# Nanobody substitutions against a YokE-like PH domain-containing protein

The target was a YokE-like PH domain-containing protein from Bacillaceae.

Target sequence: MGQRRDLKELSMYLEEDERIFLYVQSKLDERNGILGVTQNRILFTHKPLMKPAYLDTTSYDSIDYILYTEGTGEGELSIHMNNGDIKYVTSHRLIHLKGVSDIVRMFVNNHQRDLLFRNTFNRKQLLE

Starting nanobody, numbered sequentially along the chain: QLQLVESGGGLVQPGGSLRLSCEASGFTFSDGTMYWYRQAPGKQRELVAFIMYFGKPDYADSVKGRFTISRDNAKNTVYLQMNSLRPEDTAIYYCAKYDDRSPRGDYYWGKGTPVTVSS

Predicted complex (target, then binder):
């Protein structure tokens, strides 16, 4: 029941032909909410009672790399942006967050290697 | 150390079926996502399907409805059932797992199993 409401909340922000591969209850910085992964981006929504919904998005184009670490009972996904910023996502749903990490890394890697997306010269120049 | 070994490839006629297997050794893959990629001659390696720890699969559009990925975590094995095969499915098929120690996205790759769909 709660997972259906979470999926409905995320789907309100989807573009045409955009689909959610996985979602997880999580915390982004200080906000408790729902993180979702699509073929184009990471979405995070937080809907506090009686307040406007919060939406954060992260395009795979803007991601340099990600790291996943586990502590006792909690996982952390750090999203290292091309501009040097870092977003931190934590969740007690370890296996789901690990799945998010795997899928995001897959899309970041495929996005960087697809003929339709980016030449590798621009990315290597940013890393040098 | 981690190894991935694919098997089950071969020669099959159009419309036929094959079942690929990938057995992992040196770790359990029950806590990570497993991937199938393929590479046709002269082309870049492309994603075919993946399956997460809790068994949720997804597929490239070109194989949806024809291919089914599954996993048996007790056997450290992932499967790709390929039905209604077409000549365009001819490729070397690789299984893969994300290397958690690599921040730049390195995968562990198997050595591949060839699939030829031809009369």
């Amino acid at each position: 029941m709660g997972q259906r409401r979470d999926l409905k909340e995320l789907s309100m922000y989807l573009e045409e032909d955009e689909r959610i591969f996985l979602y997880v209850q999580s915390k982004l910085d200080e906000r408790n909410g729902i993180l979702g992964v699509t073929q184009n981006r990471i979405l995070f929504t937080h809907k506090p009672l009686m307040k406007p919904a919060y939406l954060d998005t992260t395009s795979y184009d803007s991601i340099d790399y990600i790291l996943y670490t586990e502590g006792t009972g909690e996982g952390e996904l750090s999203i290292h942006m091309n501009n040097g910023d870092i977003k931190y996502v934590t969740s007690h749903r370890l296996i789901h967050l690990k799945g998010v990490s795997d899928i995001v890394r897959m899309f970041v890697n495929n996005h960087q290697r697809d003929l339709l997306f980016r030449n590798t010269f621009n990315r290597k120049q940013l890393l040098e | 150390q981690l190894q991935l070994v694919e098997s089950g490839g071969g020669l099959v006629q159009p419309g036929g079926s094959l079942r690929l297997s990938c057995e992992a050794s040196g770790f359990t893959f029950s806590d990570g996502t497993m991937y199938w990629y393929r590479q046709a001659p002269g082309k870049q390696r492309e994603l075919v399907a993946f399956i997460m720890y809790f068994g949720k699969p997804d597929y490239a559009d070109s194989v949806k409805g024809r291919f089914t990925i599954s996993r048996d975590n007790a056997k450290n094995t992932v499967y790709l059932q390929m039905n209604s095969l077409r000549p365009e499915d001819t490729a070397i098929y690789y299984c893969a797992k994300y290397d958690d120690r690599s921040p730049r996205g390195d995968y562990y790759w198997g050595k591949g199993t060839p699939v030829t769909v031809s009369s």

All structures and changes in binding described here were predicted by computation, and none was measured in the laboratory.

## Round 1: Y53L

Y53L was judged likely to weaken binding relative to the starting design. In the binder's CDR2, Y53 had rested against target I95. Leucine preserved hydrophobic character but gave up the ring, the hydroxyl and some reach. The variant could not be placed reliably on the target, so it was unclear which loss mattered.

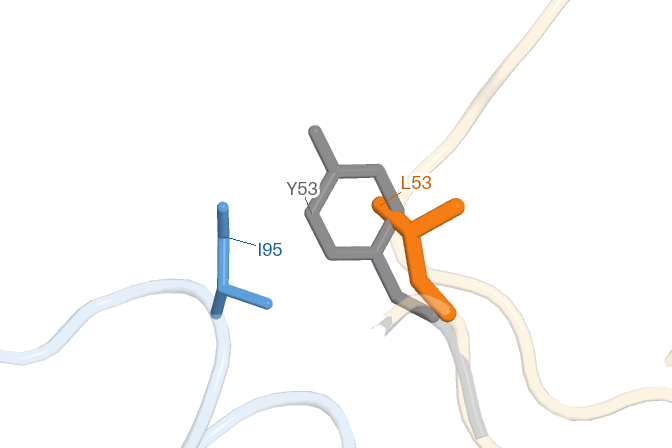
Y53L overlaid on the earlier pose near target I95, with the old side chain in gray, the new one in orange and the target in blue. These views use one predicted model apiece and draw its polar contacts as dashes; the text goes by what most predictions agree on, which may be fewer bonds.

## Round 2: T33S

The binder with T33S was expected to bind less avidly than the running best, still the starting design. T33, in CDR1, had lain against target D102 and hydrogen-bonded to it through both backbone and side chain. Serine retained the hydroxyl but lacked the methyl group, which may have steadied this arrangement. No dependable pose emerged to test that idea.

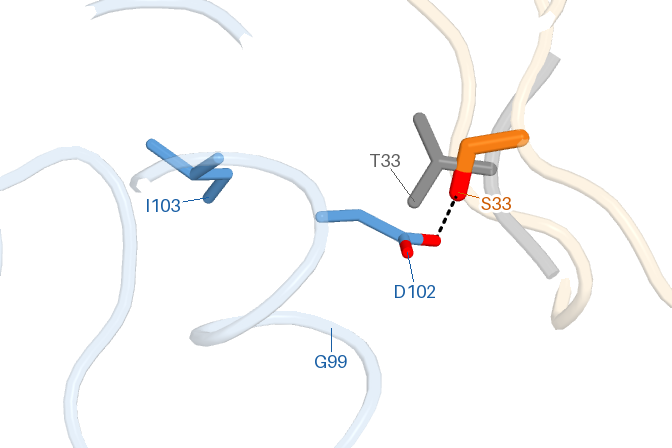
T33S beside target G99, D102 and I103.

## Round 3: Y53F

In silico, the affinity of the Y53F variant declined relative to the running best. Phenylalanine kept the ring that had met target I95 and removed only the hydroxyl, yet the binding geometry became uncertain. Together with Y53L, this suggested that hydrophobic contact alone did not satisfy the position.

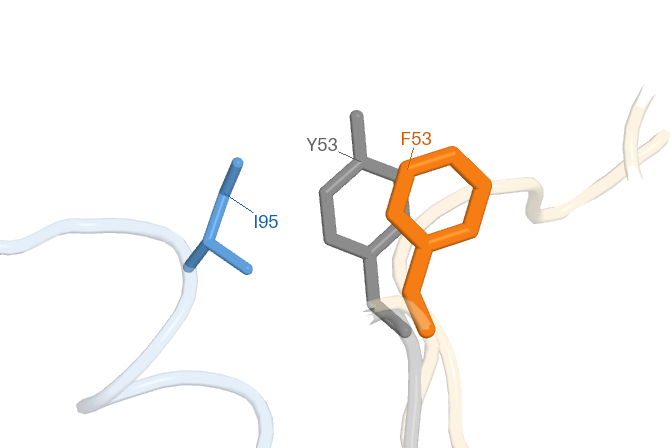
Y53F superimposed on the earlier pose, next to target I95.

## Round 4: F50Y

F50Y gave a predicted loss of affinity. The binder's F50, in CDR2, had sat against a nonpolar patch formed by target F21, I103 and M106. A hydroxyl placed among such groups can lose its water without finding a new partner. That penalty was a plausible cause, although the variant had no trustworthy pose.

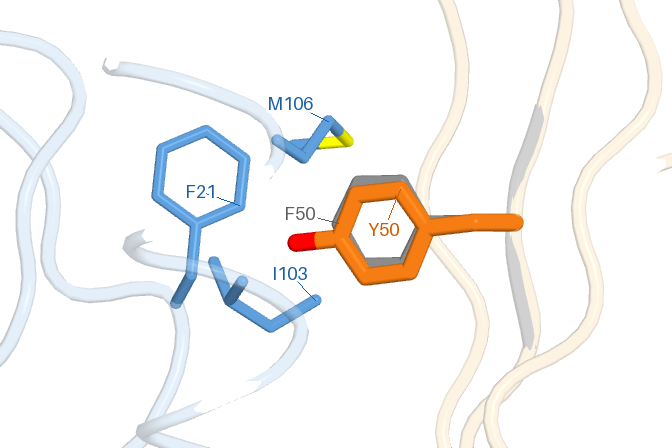
F50Y laid onto the earlier pose among target F21, I103 and M106.

## Round 5: D106N

Introducing D106N into the binder decreased its computed affinity. D106, in CDR3, had made no persistent contact with the target, and asparagine removed its charge while keeping nearly the same shape. The modelled complex was uncertain, and direct contacts did not explain the decline.

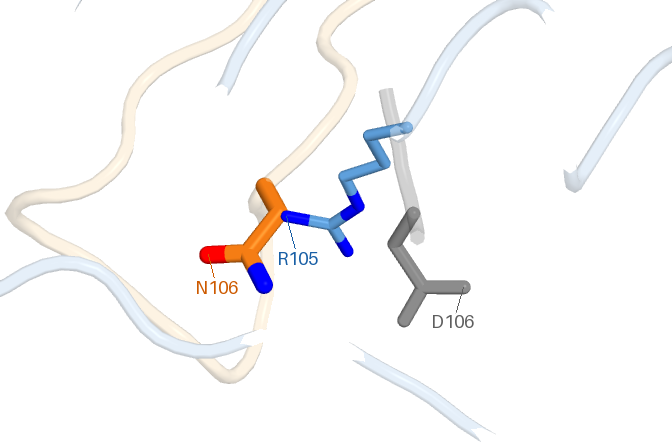
D106N overlaid on the earlier pose near target R105.

## Round 6: D106T

D106T was also predicted to be detrimental to binding. Threonine put a neutral, branched side chain at the same CDR3 position, and again no reliable pose resulted. Because both replacements removed a negative charge, aspartate may have offered a longer-range attraction to target arginines or helped shape the loop. The starting design remained the running best.

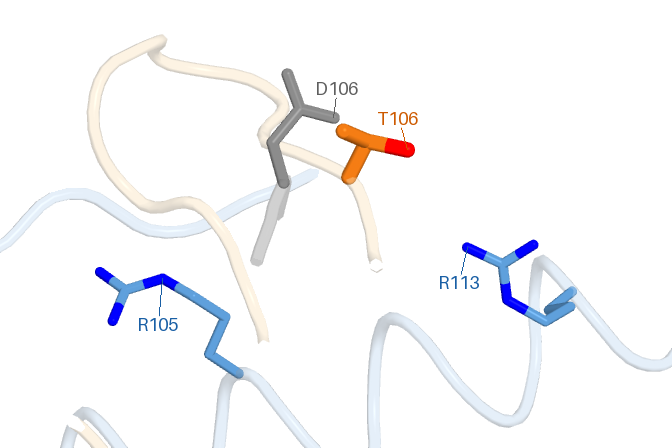
D106T with target R105 and R113.

## Round 7: M52L

The binder with M52L was expected to bind far more avidly, and it became the running best. In CDR2, methionine had contacted target L22 and I103, and leucine met the same residues. Elsewhere, the hydrogen bond from binder Y37 to target N110 disappeared.

The contacts alone did not account for so large a gain. Leucine is branched and less flexible than methionine, so it may have fitted this hydrophobic surface at a smaller cost in conformational freedom.

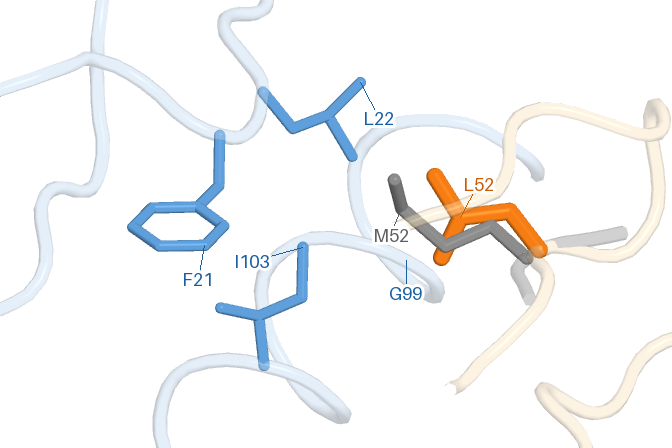
M52L among target F21, L22, G99 and I103.

## Round 8: T33S

In silico, affinity improved when T33S was added to M52L, and the pair was carried forward. S33 kept the side-chain hydrogen bond and close contact with target D102 but lost the backbone bond. The binder shifted, with its Y37 lying against target N110 and bonding to it again, and its Y53 bonding to the backbone of target I95.

In exchange, binder L52 parted from target L22, binder F54 left target H96, and binder Y98 lost a hydrogen bond to the backbone of target M106. The same substitution had been unfavorable in round 2, so its value depended on position 52. Perhaps the smaller serine allowed a repositioning that paid off only alongside leucine.

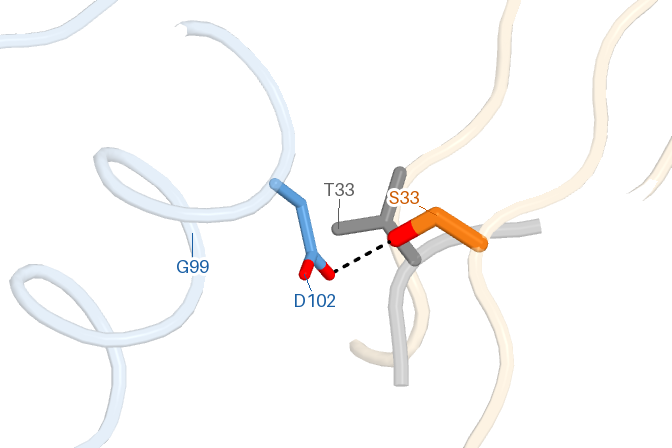
T33S next to target G99 and D102.

## Round 9: D58I

D58I led to a large predicted loss of affinity. The CDR2 aspartate had formed a salt bridge with target R19 while touching target F21, and isoleucine preserved only the latter contact. The binder moved, and its K56 lost a hydrogen bond to the backbone of F21. Binder D100 gained a salt bridge with target K98 but also approached the like charge of target D102. Nonpolar bulk apparently could not replace the charge pairing with R19.

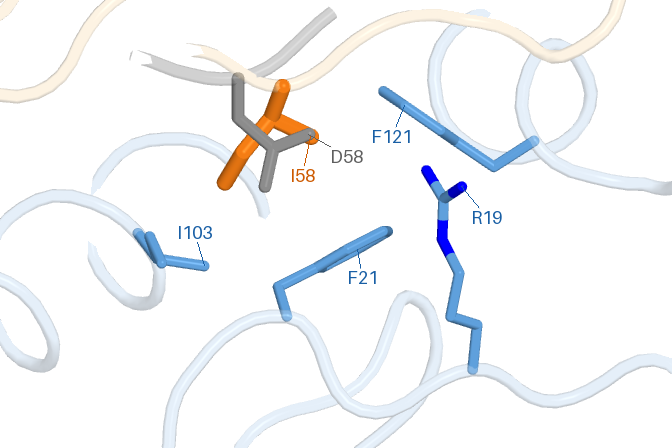
D58I with target R19, F21, I103 and F121.

## Round 10: P103G

Introducing P103G sharply decreased the modelled affinity. The ring of P103, in CDR3, had lain against Y65 and L67 on a target strand. Glycine removed that surface and replaced the most constrained backbone with the most flexible. Either effect could have contributed, and the variant found no convincing placement.

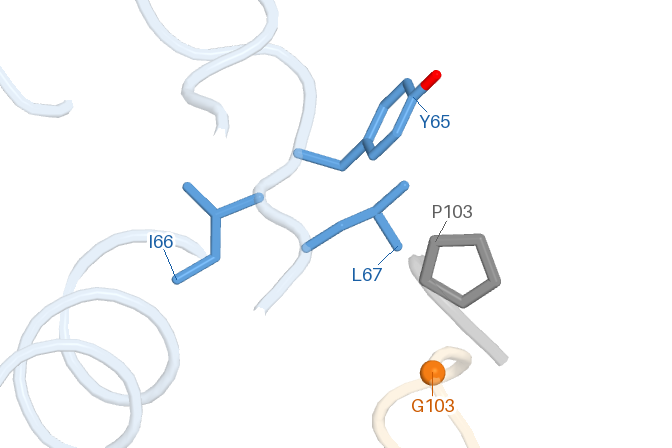
P103G superimposed on the earlier pose beside target Y65, I66 and L67.

## Round 11: K56F

K56F was judged likely to be highly detrimental to binding. K56, in CDR2, had hydrogen-bonded to the backbone of target F21 and leaned on target L22. Phenylalanine merely grazed F21 in an altered pose. The site seemed to suit lysine's combination of a flexible hydrocarbon stem and a polar tip, which a rigid ring could not reproduce.

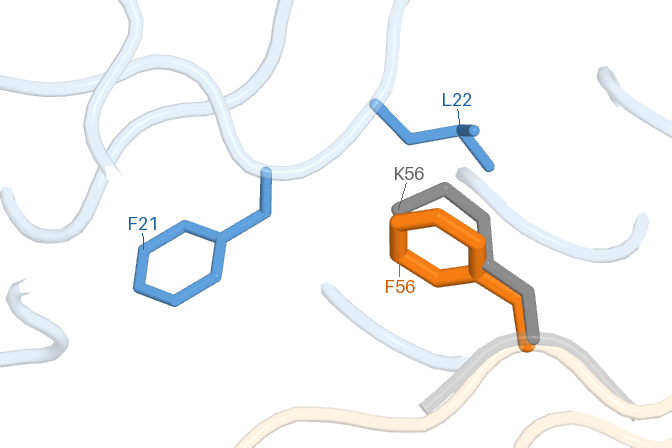
K56F beside target F21 and L22.

## Round 12: F50Y

The binder with F50Y, now added to T33S+M52L, was expected to bind much less avidly than the running best. Tyrosine still met target F21, I103 and M106, but binder K56 lost its bond to the backbone of F21. The hydroxyl was thus unfavorable in both backgrounds, possibly because it was costly to bury or disturbed neighboring groups.

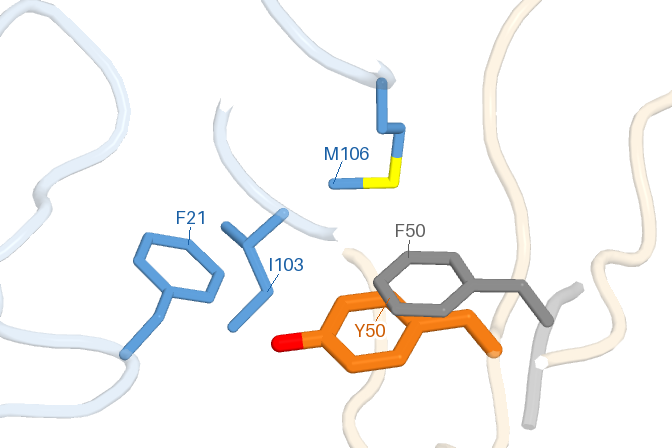
F50Y against target F21, I103 and M106.

## Round 13: S33I

In silico, the affinity of the S33I variant fell far below that of the running best. Serine had touched and hydrogen-bonded to target D102, whereas isoleucine offered that carboxylate only a bulkier hydrocarbon. No reliable pose was obtained, but the result was consistent with a need for a small hydrogen-bond donor here.

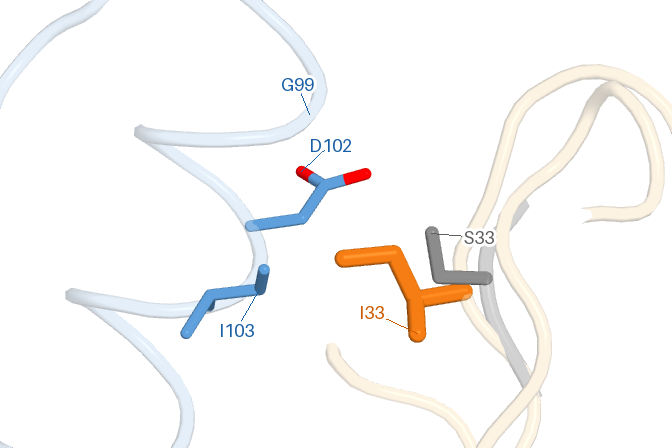
S33I laid onto the earlier pose near target G99, D102 and I103.

## Round 14: Y53S

Y53S produced a large predicted loss of affinity. In the running best, Y53 bonded to the backbone of target I95 and rested on target K98. Serine kept a hydroxyl but was probably too short to do the same, although its pose was unresolved. With leucine and phenylalanine also unfavorable earlier, the position appeared to need the ring and hydroxyl together.

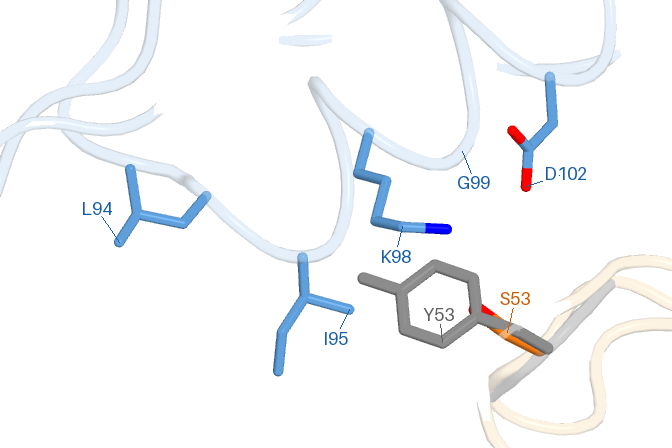
Y53S overlaid on the earlier pose with target L94, I95, K98, G99 and D102.

## Round 15: Y98L

Introducing Y98L increased the predicted affinity, and the substitution joined the running best. In CDR3, tyrosine had contacted target R105, while leucine also reached M106 and N109 along the same helix. Nearby, the backbone of binder D99 hydrogen-bonded to R105, and binder D100 formed a salt bridge with it. Binder F54 also gained contact with target L22. The compact leucine may have let the loop settle more closely against the helix.

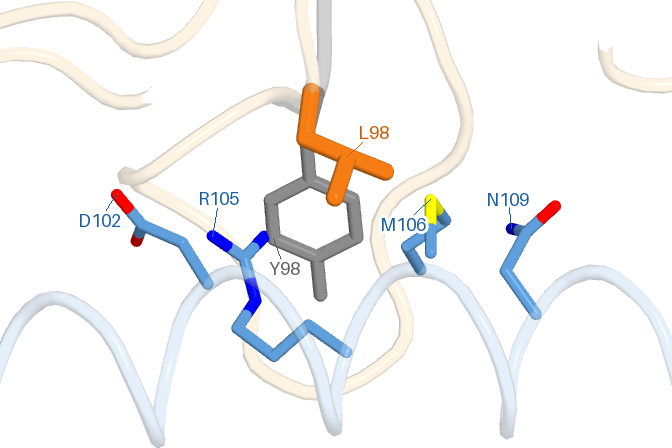
Y98L among target D102, R105, M106 and N109.

## Round 16: G105H

G105H was predicted to be roughly neutral for binding and was not carried forward. The CDR3 glycine had only brushed target N109. Histidine lay against target Y65, I66 and R105, hydrogen-bonded to the backbone of I66, and bonded to N109 through its own backbone. However, binder P103 lost contact with target L67. That loss, or the cost of desolvating histidine, may have offset the new interactions.

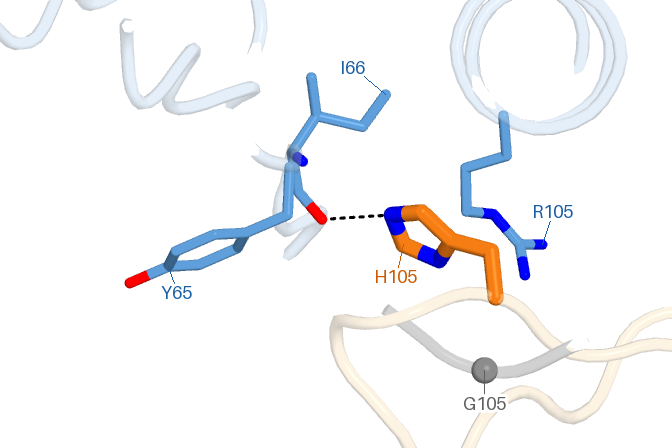
G105H beside target Y65, I66 and R105.

## The resulting design: T33S+M52L+Y98L

The best design overall carried T33S+M52L+Y98L. It was predicted to bind far better than the starting nanobody, and its interface was modelled with confidence.

Final sequence: QLQLVESGGGLVQPGGSLRLSCEASGFTFSDGSMYWYRQAPGKQRELVAFILYFGKPDYADSVKGRFTISRDNAKNTVYLQMNSLRPEDTAIYYCAKLDDRSPRGDYYWGKGTPVTVSS

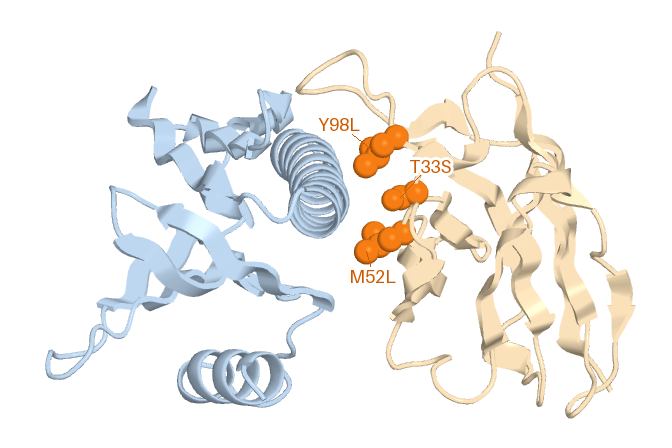
The whole final complex, with the target in pale blue, the binder in pale orange and the side chains changed by T33S+M52L+Y98L as orange spheres.

## What the target wanted from a binder

The predictions favored nonpolar side chains over target F21, L22, I103 and M106, particularly phenylalanine at binder position 50 and leucine at 52. Leucine at binder position 98 extended the contact along the helix bearing R105 and N109, and proline at 103 covered target Y65 and L67. Binder Y35, Y37, L47, F54, D100 and R104 also contacted the target but were never varied.

Around this core, the predictions favored polar groups of suitable reach. Binder D58 paired with target R19, while binder K56 and Y53 bonded to the target backbone at F21 and I95, respectively. Facing target D102, binder position 33 did best with a small hydroxyl-bearing residue, serine being preferred once L52 was present.

The changes to avoid were adding a hydroxyl at binder position 50, placing hydrophobic residues at 33, 56 or 58, trimming Y53, and exchanging P103 for glycine. Neutralizing binder D106, which hydrogen-bonded to target N109 in the final model, was also unfavorable in the starting design. Extra contacts, as with G105H, did not by themselves raise the predicted affinity.